Client: The target is an extracellular membrane CFEM domain-containing protein from Botrytis: MKFIYFGFLLAATTAYACGDNAYRCKNPDKSVDEMWQVTHKICNNLQEDDCYCSHWAEYYCDPYGGNIGKFKQQCEDEGENWYWSEC

The starting design is a 92-residue minibinder: MSAKEKKKLKREIIREVKKKAMQALDEYDRTGDPEILRREARSFIEIMRIVFGLSEEDVEELYRVRFAEDEDSEAEKFRKFMNLLEDIAMRQ

A model of the two together, with the target as the first chain:
Amino acid sequence: MKFIYFGFLLAATTAYACGDNAYRCKNPDKSVDEMWQVTHKICNNLQEDDCYCSHWAEYYCDPYGGNIGKFKQQCEDEGENWYWSEC
Amino acid sequence: MSAKEKKKLKREIIREVKKKAMQALDEYDRTGDPEILRREARSFIEIMRIVFGLSEEDVEELYRVRFAEDEDSEAEKFRKFMNLLEDIAMRQ
């Protein structure tokens, strides 16, 4: 009798290494997962890519052009105590 | 100085501290010497205490995170320390 484990394959999202202009949303009252969910949501809505920041061992958003300002503002728009942080 | 100018100055200070922290992490990666990260953290606490007026409770928490006796590597502890430091500074 064979048992087949169909772990649904996580969509392999490969994040490249961040450069100097990568940002994430932070809130000291939130977990790492909650902060990532906010960062990822905003990044996807701007149609920008995730990247991995080796300096801080966290995933960031890599926005360009006018989306840099939009990302920063949308972090702060999430509510009180939300701010953006650079890689 | 306006509130916006104070916030910008605060971010510039934090950016410079983070640059020094990244240099310390790079040096630790090259040498394996954990004292590099420990000395830098003590320095950062002193600077931030003066610049941002950290409470004794915040200082105690920063030391606790930096020097935790757990399974995290020295680099992991230093990153957690730096994340906490940034959070505290941005709340000021």

Where do they meet?

Consultant: Every structure and outcome here is a computed view of the interface, with no lab measurement behind it. Binder helices 1 and 4 cover a site that includes the target's aromatic H55, W56, Y83 and W84, along with its R24, K26, P28 and D29. We compare each design with the parent, meaning the best one so far.

Client: Binder R79, in helix 4, hydrogen-bonds to the backbone of target S54 and H55 and rests against W56. Is R to L at position 79 likely to hurt the interaction?

Consultant: Yes, it likely hurts badly, and no reliable bound structure emerges. Leucine could lie against a ring, but its side chain cannot donate those hydrogen bonds.

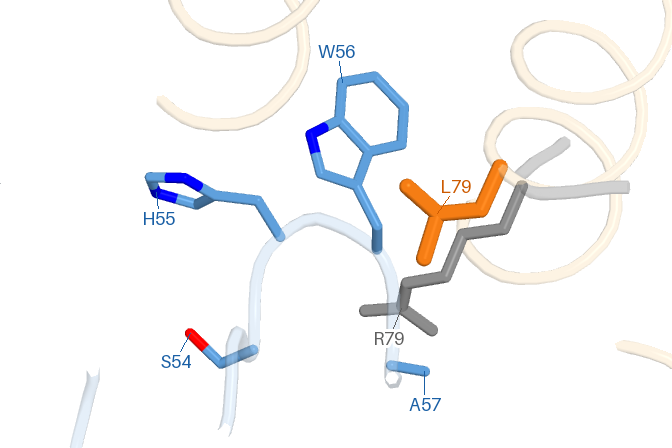
R to L at position 79 near target S54, H55 and W56, with the old side chain gray, the new one orange and target residues blue. Throughout, dashed lines are the polar contacts of just the one model drawn; some don't hold up in repeat predictions, and the text doesn't count them.

Client: Binder A21, in helix 1, only grazes target W56. Does A to S at position 21, with R to Y at position 79, give the target a stronger partner?

Consultant: No, a far weaker one is predicted, with no dependable placement. Tyrosine probably cannot reproduce arginine's backbone bonds, though the serine may contribute too.

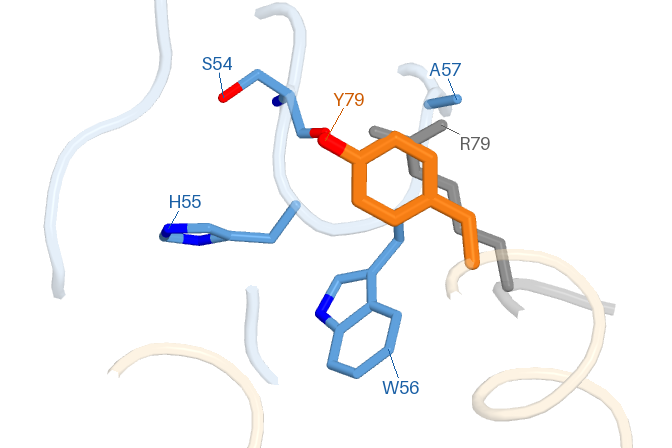
R to Y at position 79, beside target S54, H55 and W56.

Client: In the binder, R11 packs against target W84 and bonds to its backbone, L25 brushes H55 and W56, and M90 lies on Y83. Should R to P at position 11, L to M at position 25 and M to I at position 90 bind worse than the parent?

Consultant: Yes, it is expected to bind far worse, and its position is uncertain. Proline breaks a helix's backbone hydrogen bonding, making it a plausible but unproven cause.

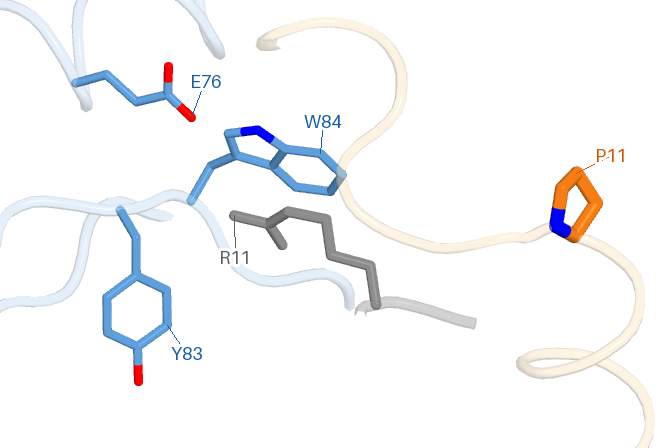
R to P at position 11, overlaid on the parent's pose near target E76, Y83 and W84.

Client: Binder E86, in helix 4, forms a salt bridge with target K26, packs against Y83 and hydrogen-bonds to S85. How does E to R at position 86, with R to Q at position 79, look for binding?

Consultant: Poor; predicted binding deteriorates sharply, leaving no trustworthy complex. Arginine would put a positive charge beside target K26, while glutamine may be too short for the backbone bonds.

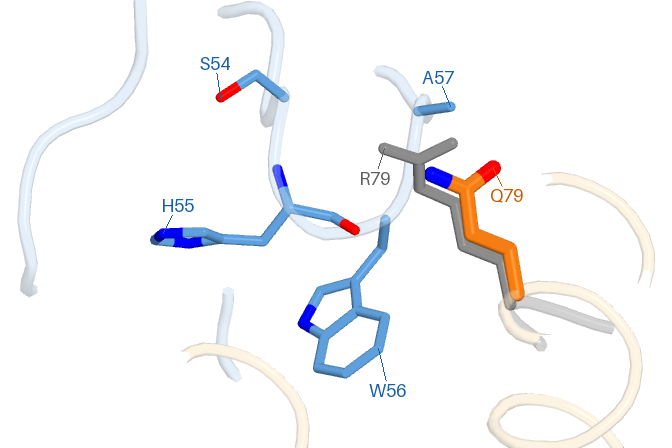
R to Q at position 79, overlaid on the parent's pose near target S54, H55 and W56.

Client: Binder D87 also pairs with target K26, touches P28 and hydrogen-bonds to Y83. Would D to N at position 87 hurt, alongside A to E at position 21 and L to N at position 25, both at the edge of target W56?

Consultant: Yes, the predicted harm is large, with no convincing docking. The design loses a charge near K26 and brings polar groups toward an aromatic surface. Either could matter.

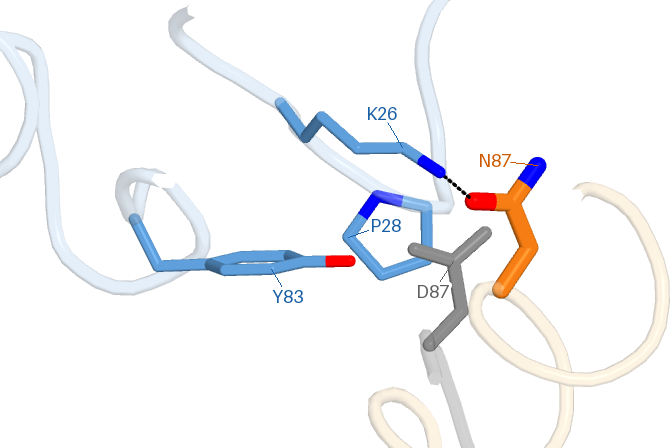
D to N at position 87, near target K26, P28 and Y83.

Client: Back to the binder's backbone-bonding R79 and salt-bridging E86. Does R to W at position 79, with E to R at position 86, make a stronger partner?

Consultant: No, the prediction is a much weaker one that never settles clearly on the target. Both sets of polar contacts are presumably disrupted.

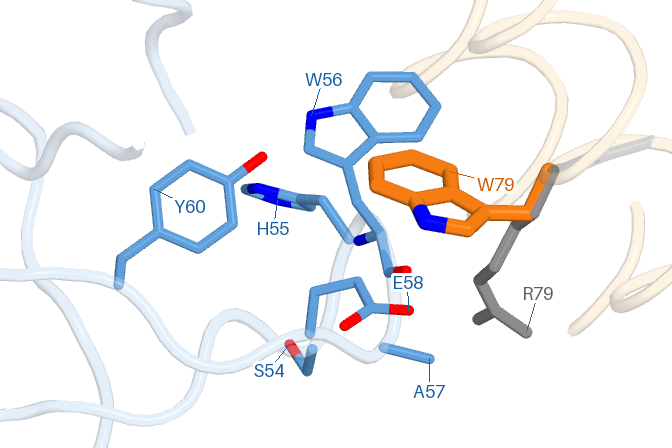
R to W at position 79, overlaid on the parent's pose near target S54, H55, W56 and E58.

Client: Both of those binder acids, E86 and D87, reach target K26. Should E to S at position 86 and D to S at position 87 bind worse than the parent?

Consultant: Yes, far worse in the prediction, with no credible binding mode. Serines are short and neutral, so that lysine probably loses both charge partners.

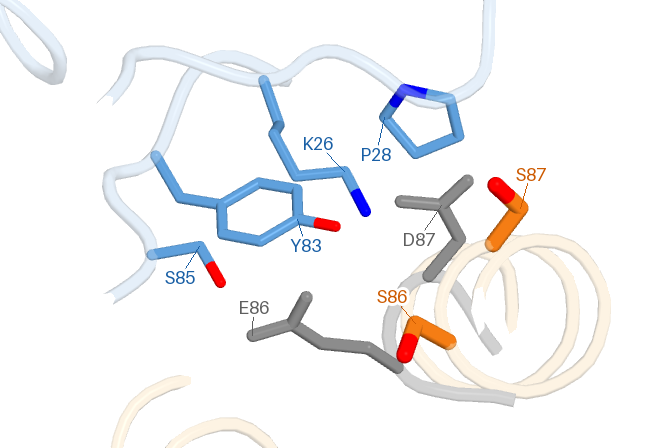
E to S at position 86 and D to S at position 87, near target K26, P28, Y83 and S85.

Client: How does R to Y at position 79 look with E to D at position 86, changing the residues that meet target H55 and K26?

Consultant: Poor; computed binding falls steeply and the arrangement is unresolved. Aspartate keeps the charge with less reach, but this tyrosine also appears in another failed design, so the blame is unclear.

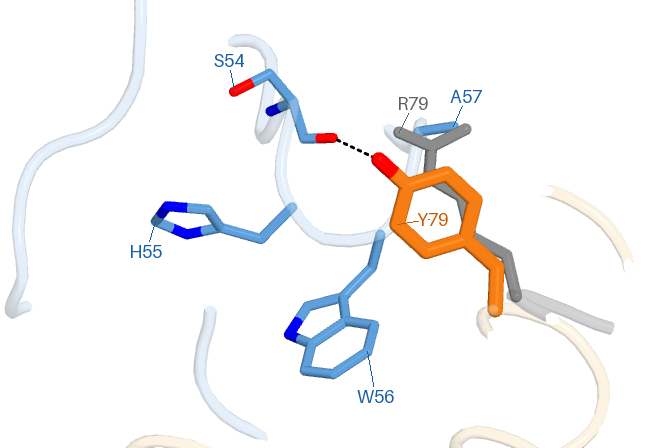
R to Y at position 79, next to target S54, H55 and W56.

Client: Is R to D at position 11 alone likely to hurt, given that arginine's contacts with target W84?

Consultant: No, the interaction probably stays about the same. Aspartate makes no lasting contact, and the binder also loses K7's salt bridge to target E76 and R91's packing on P28. Those contacts seem dispensable, which adds suspicion to the earlier proline. We keep the parent.

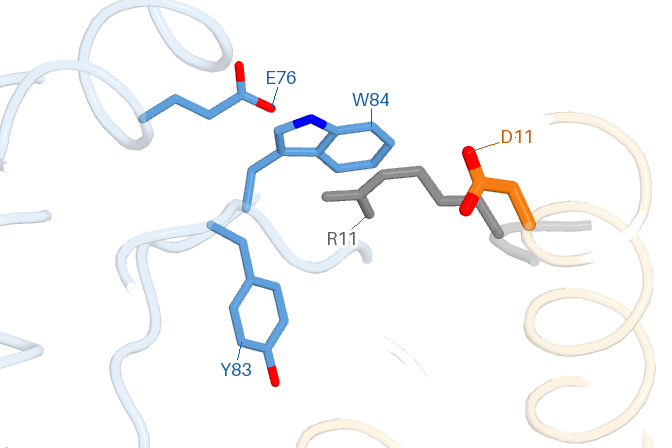
R to D at position 11, near target E76, Y83 and W84.

Client: Does R to W at position 79 by itself, replacing the arginine that lies on target W56, give a stronger partner?

Consultant: No, a far weaker one is expected, with no reliable complex. A large ring apparently cannot substitute for a slender side chain whose tip donates several hydrogen bonds.

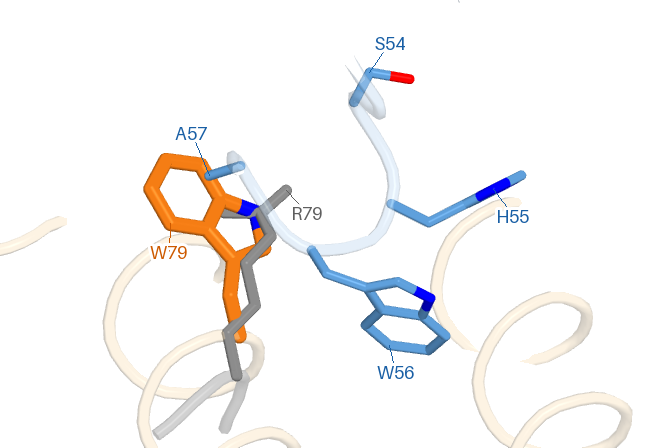
R to W at position 79, beside target S54, H55 and W56.

Client: Binder L25 skims target H55 and W56, while E86 holds K26. Should L to F at position 25 with E to P at position 86 bind worse?

Consultant: Yes, it should bind far worse, and its placement is doubtful. Proline removes the acid and may distort helix 4, masking any effect of phenylalanine.

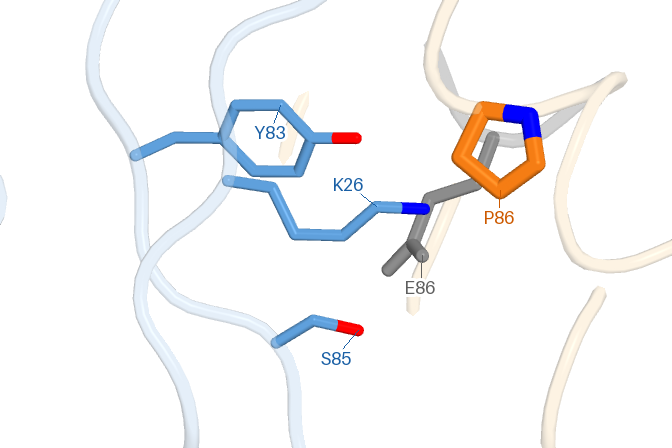
E to P at position 86, near target K26, Y83 and S85.

Client: Binder R91, in helix 4, rests on target P28 and forms a salt bridge with D29. How does R to W at position 91 look with E to D at position 86?

Consultant: Poor; modelled binding drops heavily, with no clear bound structure. One salt bridge loses its positive partner and the other has a shorter acid, so both may suffer.

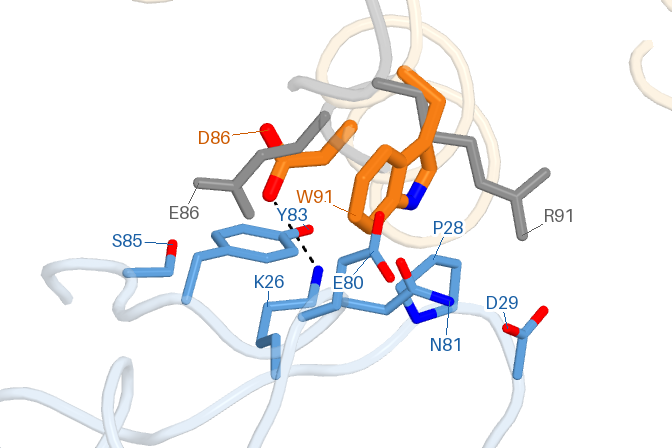
E to D at position 86 and R to W at position 91, near target K26, P28, D29 and Y83.

Client: Binder M22, in helix 1, packs against target H55 and W56. Is M to A at position 22 likely to hurt?

Consultant: No, it should actually help. Alanine still touches H55, while binder A21 now packs against W56 and L25 against both rings. Removing bulk seems to let the helix sit more snugly. This design becomes the parent.

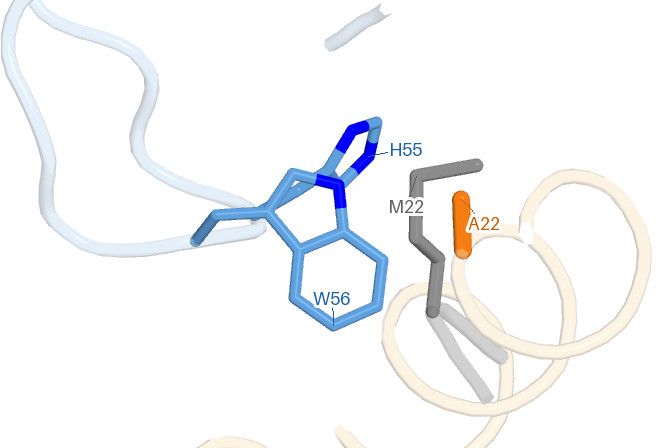
M to A at position 22, beside target H55 and W56.

Client: Now binder L25 lies on those rings, E86 still bridges to target K26, and D87 just packs against P28. Do L to V at position 25, E to Q at position 86 and D to E at position 87 make a stronger partner?

Consultant: No, a much weaker one is predicted, without a dependable pose. Glutamine lacks the charge, and an acid next door may not compensate. Valine may also fall short of the rings.

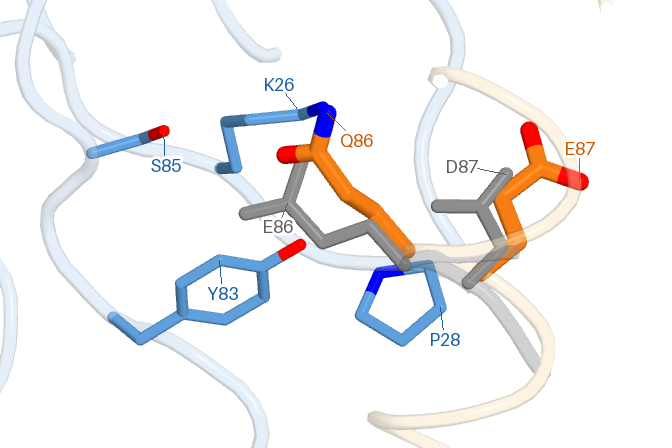
E to Q at position 86 and D to E at position 87, overlaid on the parent's pose near target K26, P28 and Y83.

Client: In this parent, binder R11 pairs with target E76, and I14 has no regular contact. Should R to Q at position 11 with I to V at position 14 bind worse?

Consultant: No, it should bind better. Glutamine packs against target Y83, while valine stays out of contact. Binder D26 gains packing on target H55, as R79 loses its own and E86 loses its bond to S85. A small shift in seating may explain the gain, though neither mutation can be credited alone. Both carry forward.

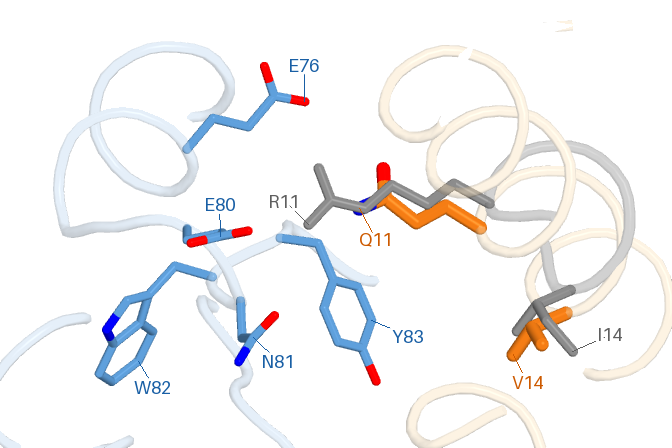
R to Q at position 11 and I to V at position 14, with target E76, N81 and Y83.

Client: Binder E86 now packs against target K26 and Y83, with a salt bridge to the first and a hydrogen bond to the second. How does E to R at position 86 look alone?

Consultant: Poor; predicted binding deteriorates greatly, and no convincing complex remains. This mutation is enough by itself, probably because attraction to K26 becomes repulsion.

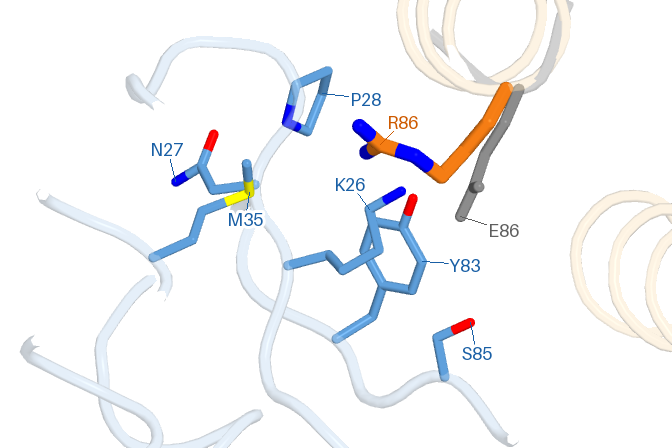
E to R at position 86, overlaid on the parent's pose near target K26, Y83 and S85.

Client: Binder K18 touches target W56, bonds to S85 and sits near the like-charged K26. Binder A21 also packs against W56, while D70, in a loop, makes no steady contact. Would K to M at position 18, A to G at position 21 and D to T at position 70 hurt?

Consultant: No, together they should help. Methionine keeps the W56 packing, glycine only grazes that ring, and threonine stays off the target. Binder K19 loses a salt bridge to the target's own E86. Relieving repulsion near K26 is a plausible reason for the gain, though it is not isolated. All three enter the parent.

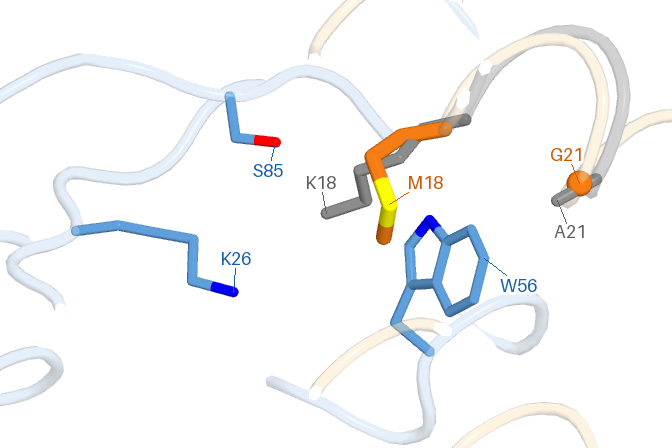
K to M at position 18 and A to G at position 21, near target K26, W56 and S85.

Client: Binder A22 touches target H55, R79 retains its backbone bonds, and M90 covers P28 and Y83. Do A to V at position 22, R to A at position 79 and M to F at position 90 give a stronger partner?

Consultant: No, a weaker one is predicted, although it still docks. Valine touches H55 and W56, alanine keeps only W56, and phenylalanine keeps only Y83. Binder N83 gains bonds to target R24 and K26, but K7 and Q11 lose contacts. The missing backbone bonds or the renewed bulk at position 22 may be responsible. The parent stays.

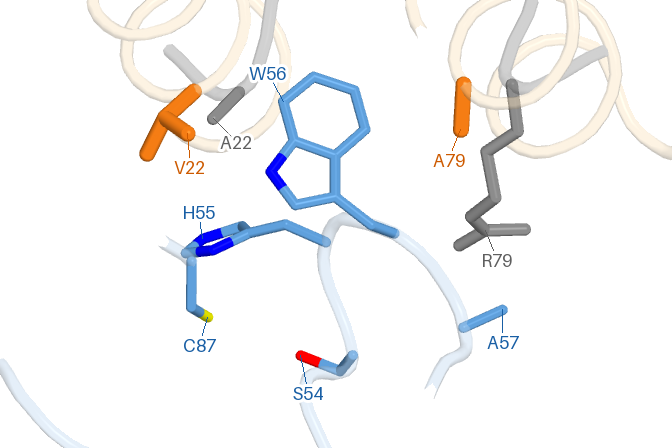
R to A at position 79 and A to V at position 22, near target S54, H55 and W56.

Client: Binder L25 packs against target H55 and W56, while R91 touches P28, bonds to its backbone and pairs with D29. Should L to M at position 25 with R to Y at position 91 bind worse?

Consultant: Yes, it is expected to bind worse than the parent. Methionine only brushes H55. Tyrosine packs against P28 and N81 and bonds to N81, but the D29 salt bridge is gone. Binder K7 and Q11 again lose contacts, and new hydrogen bonds elsewhere apparently do not make up the losses.

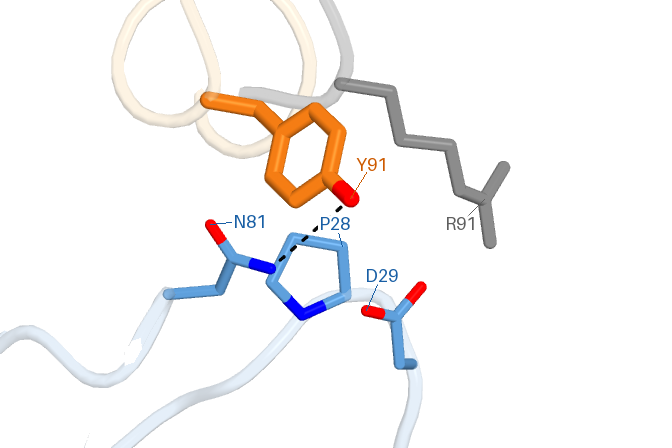
R to Y at position 91, near target P28, D29 and N81.

Client: Which design comes out best?

Consultant: The one carrying Q11, V14, M18, G21, A22 and T70, with a confidently modelled interface and far better predicted binding than the start: MSAKEKKKLKQEIVREVMKKGAQALDEYDRTGDPEILRREARSFIEIMRIVFGLSEEDVEELYRVRFAETEDSEAEKFRKFMNLLEDIAMRQ

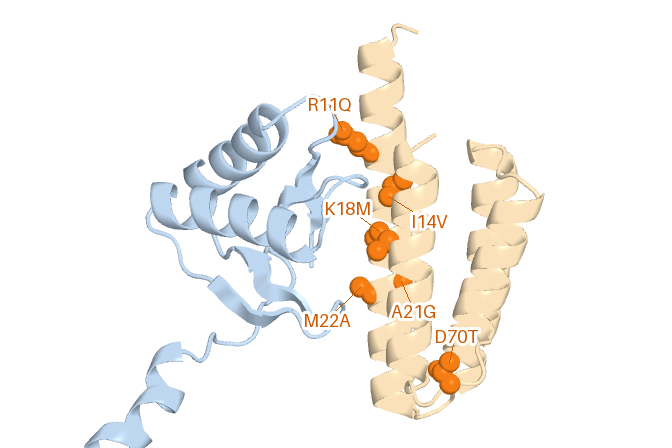
The final complex, with the target pale blue, the binder pale orange and side chains that differ from the start as orange spheres.

Client: So what does this target want from a binder?

Consultant: The predictions favor arginine at binder position 79, bonding to the backbone of target S54 and H55, and glutamate at 86, facing target K26. Around target H55 and W56, they favor a small residue at 22 and nonpolar packing from binder M18, L25 and M82. Binder D87, M90 and R91 cover the patch of target P28, D29 and Y83, though the evidence for them comes only from combined mutations. Position 11 is more forgiving, with glutamine in the best design. Avoid leucine or aromatics at 79, positive charge near target K26 and, probably, bulk at 22 and proline within either contacting helix.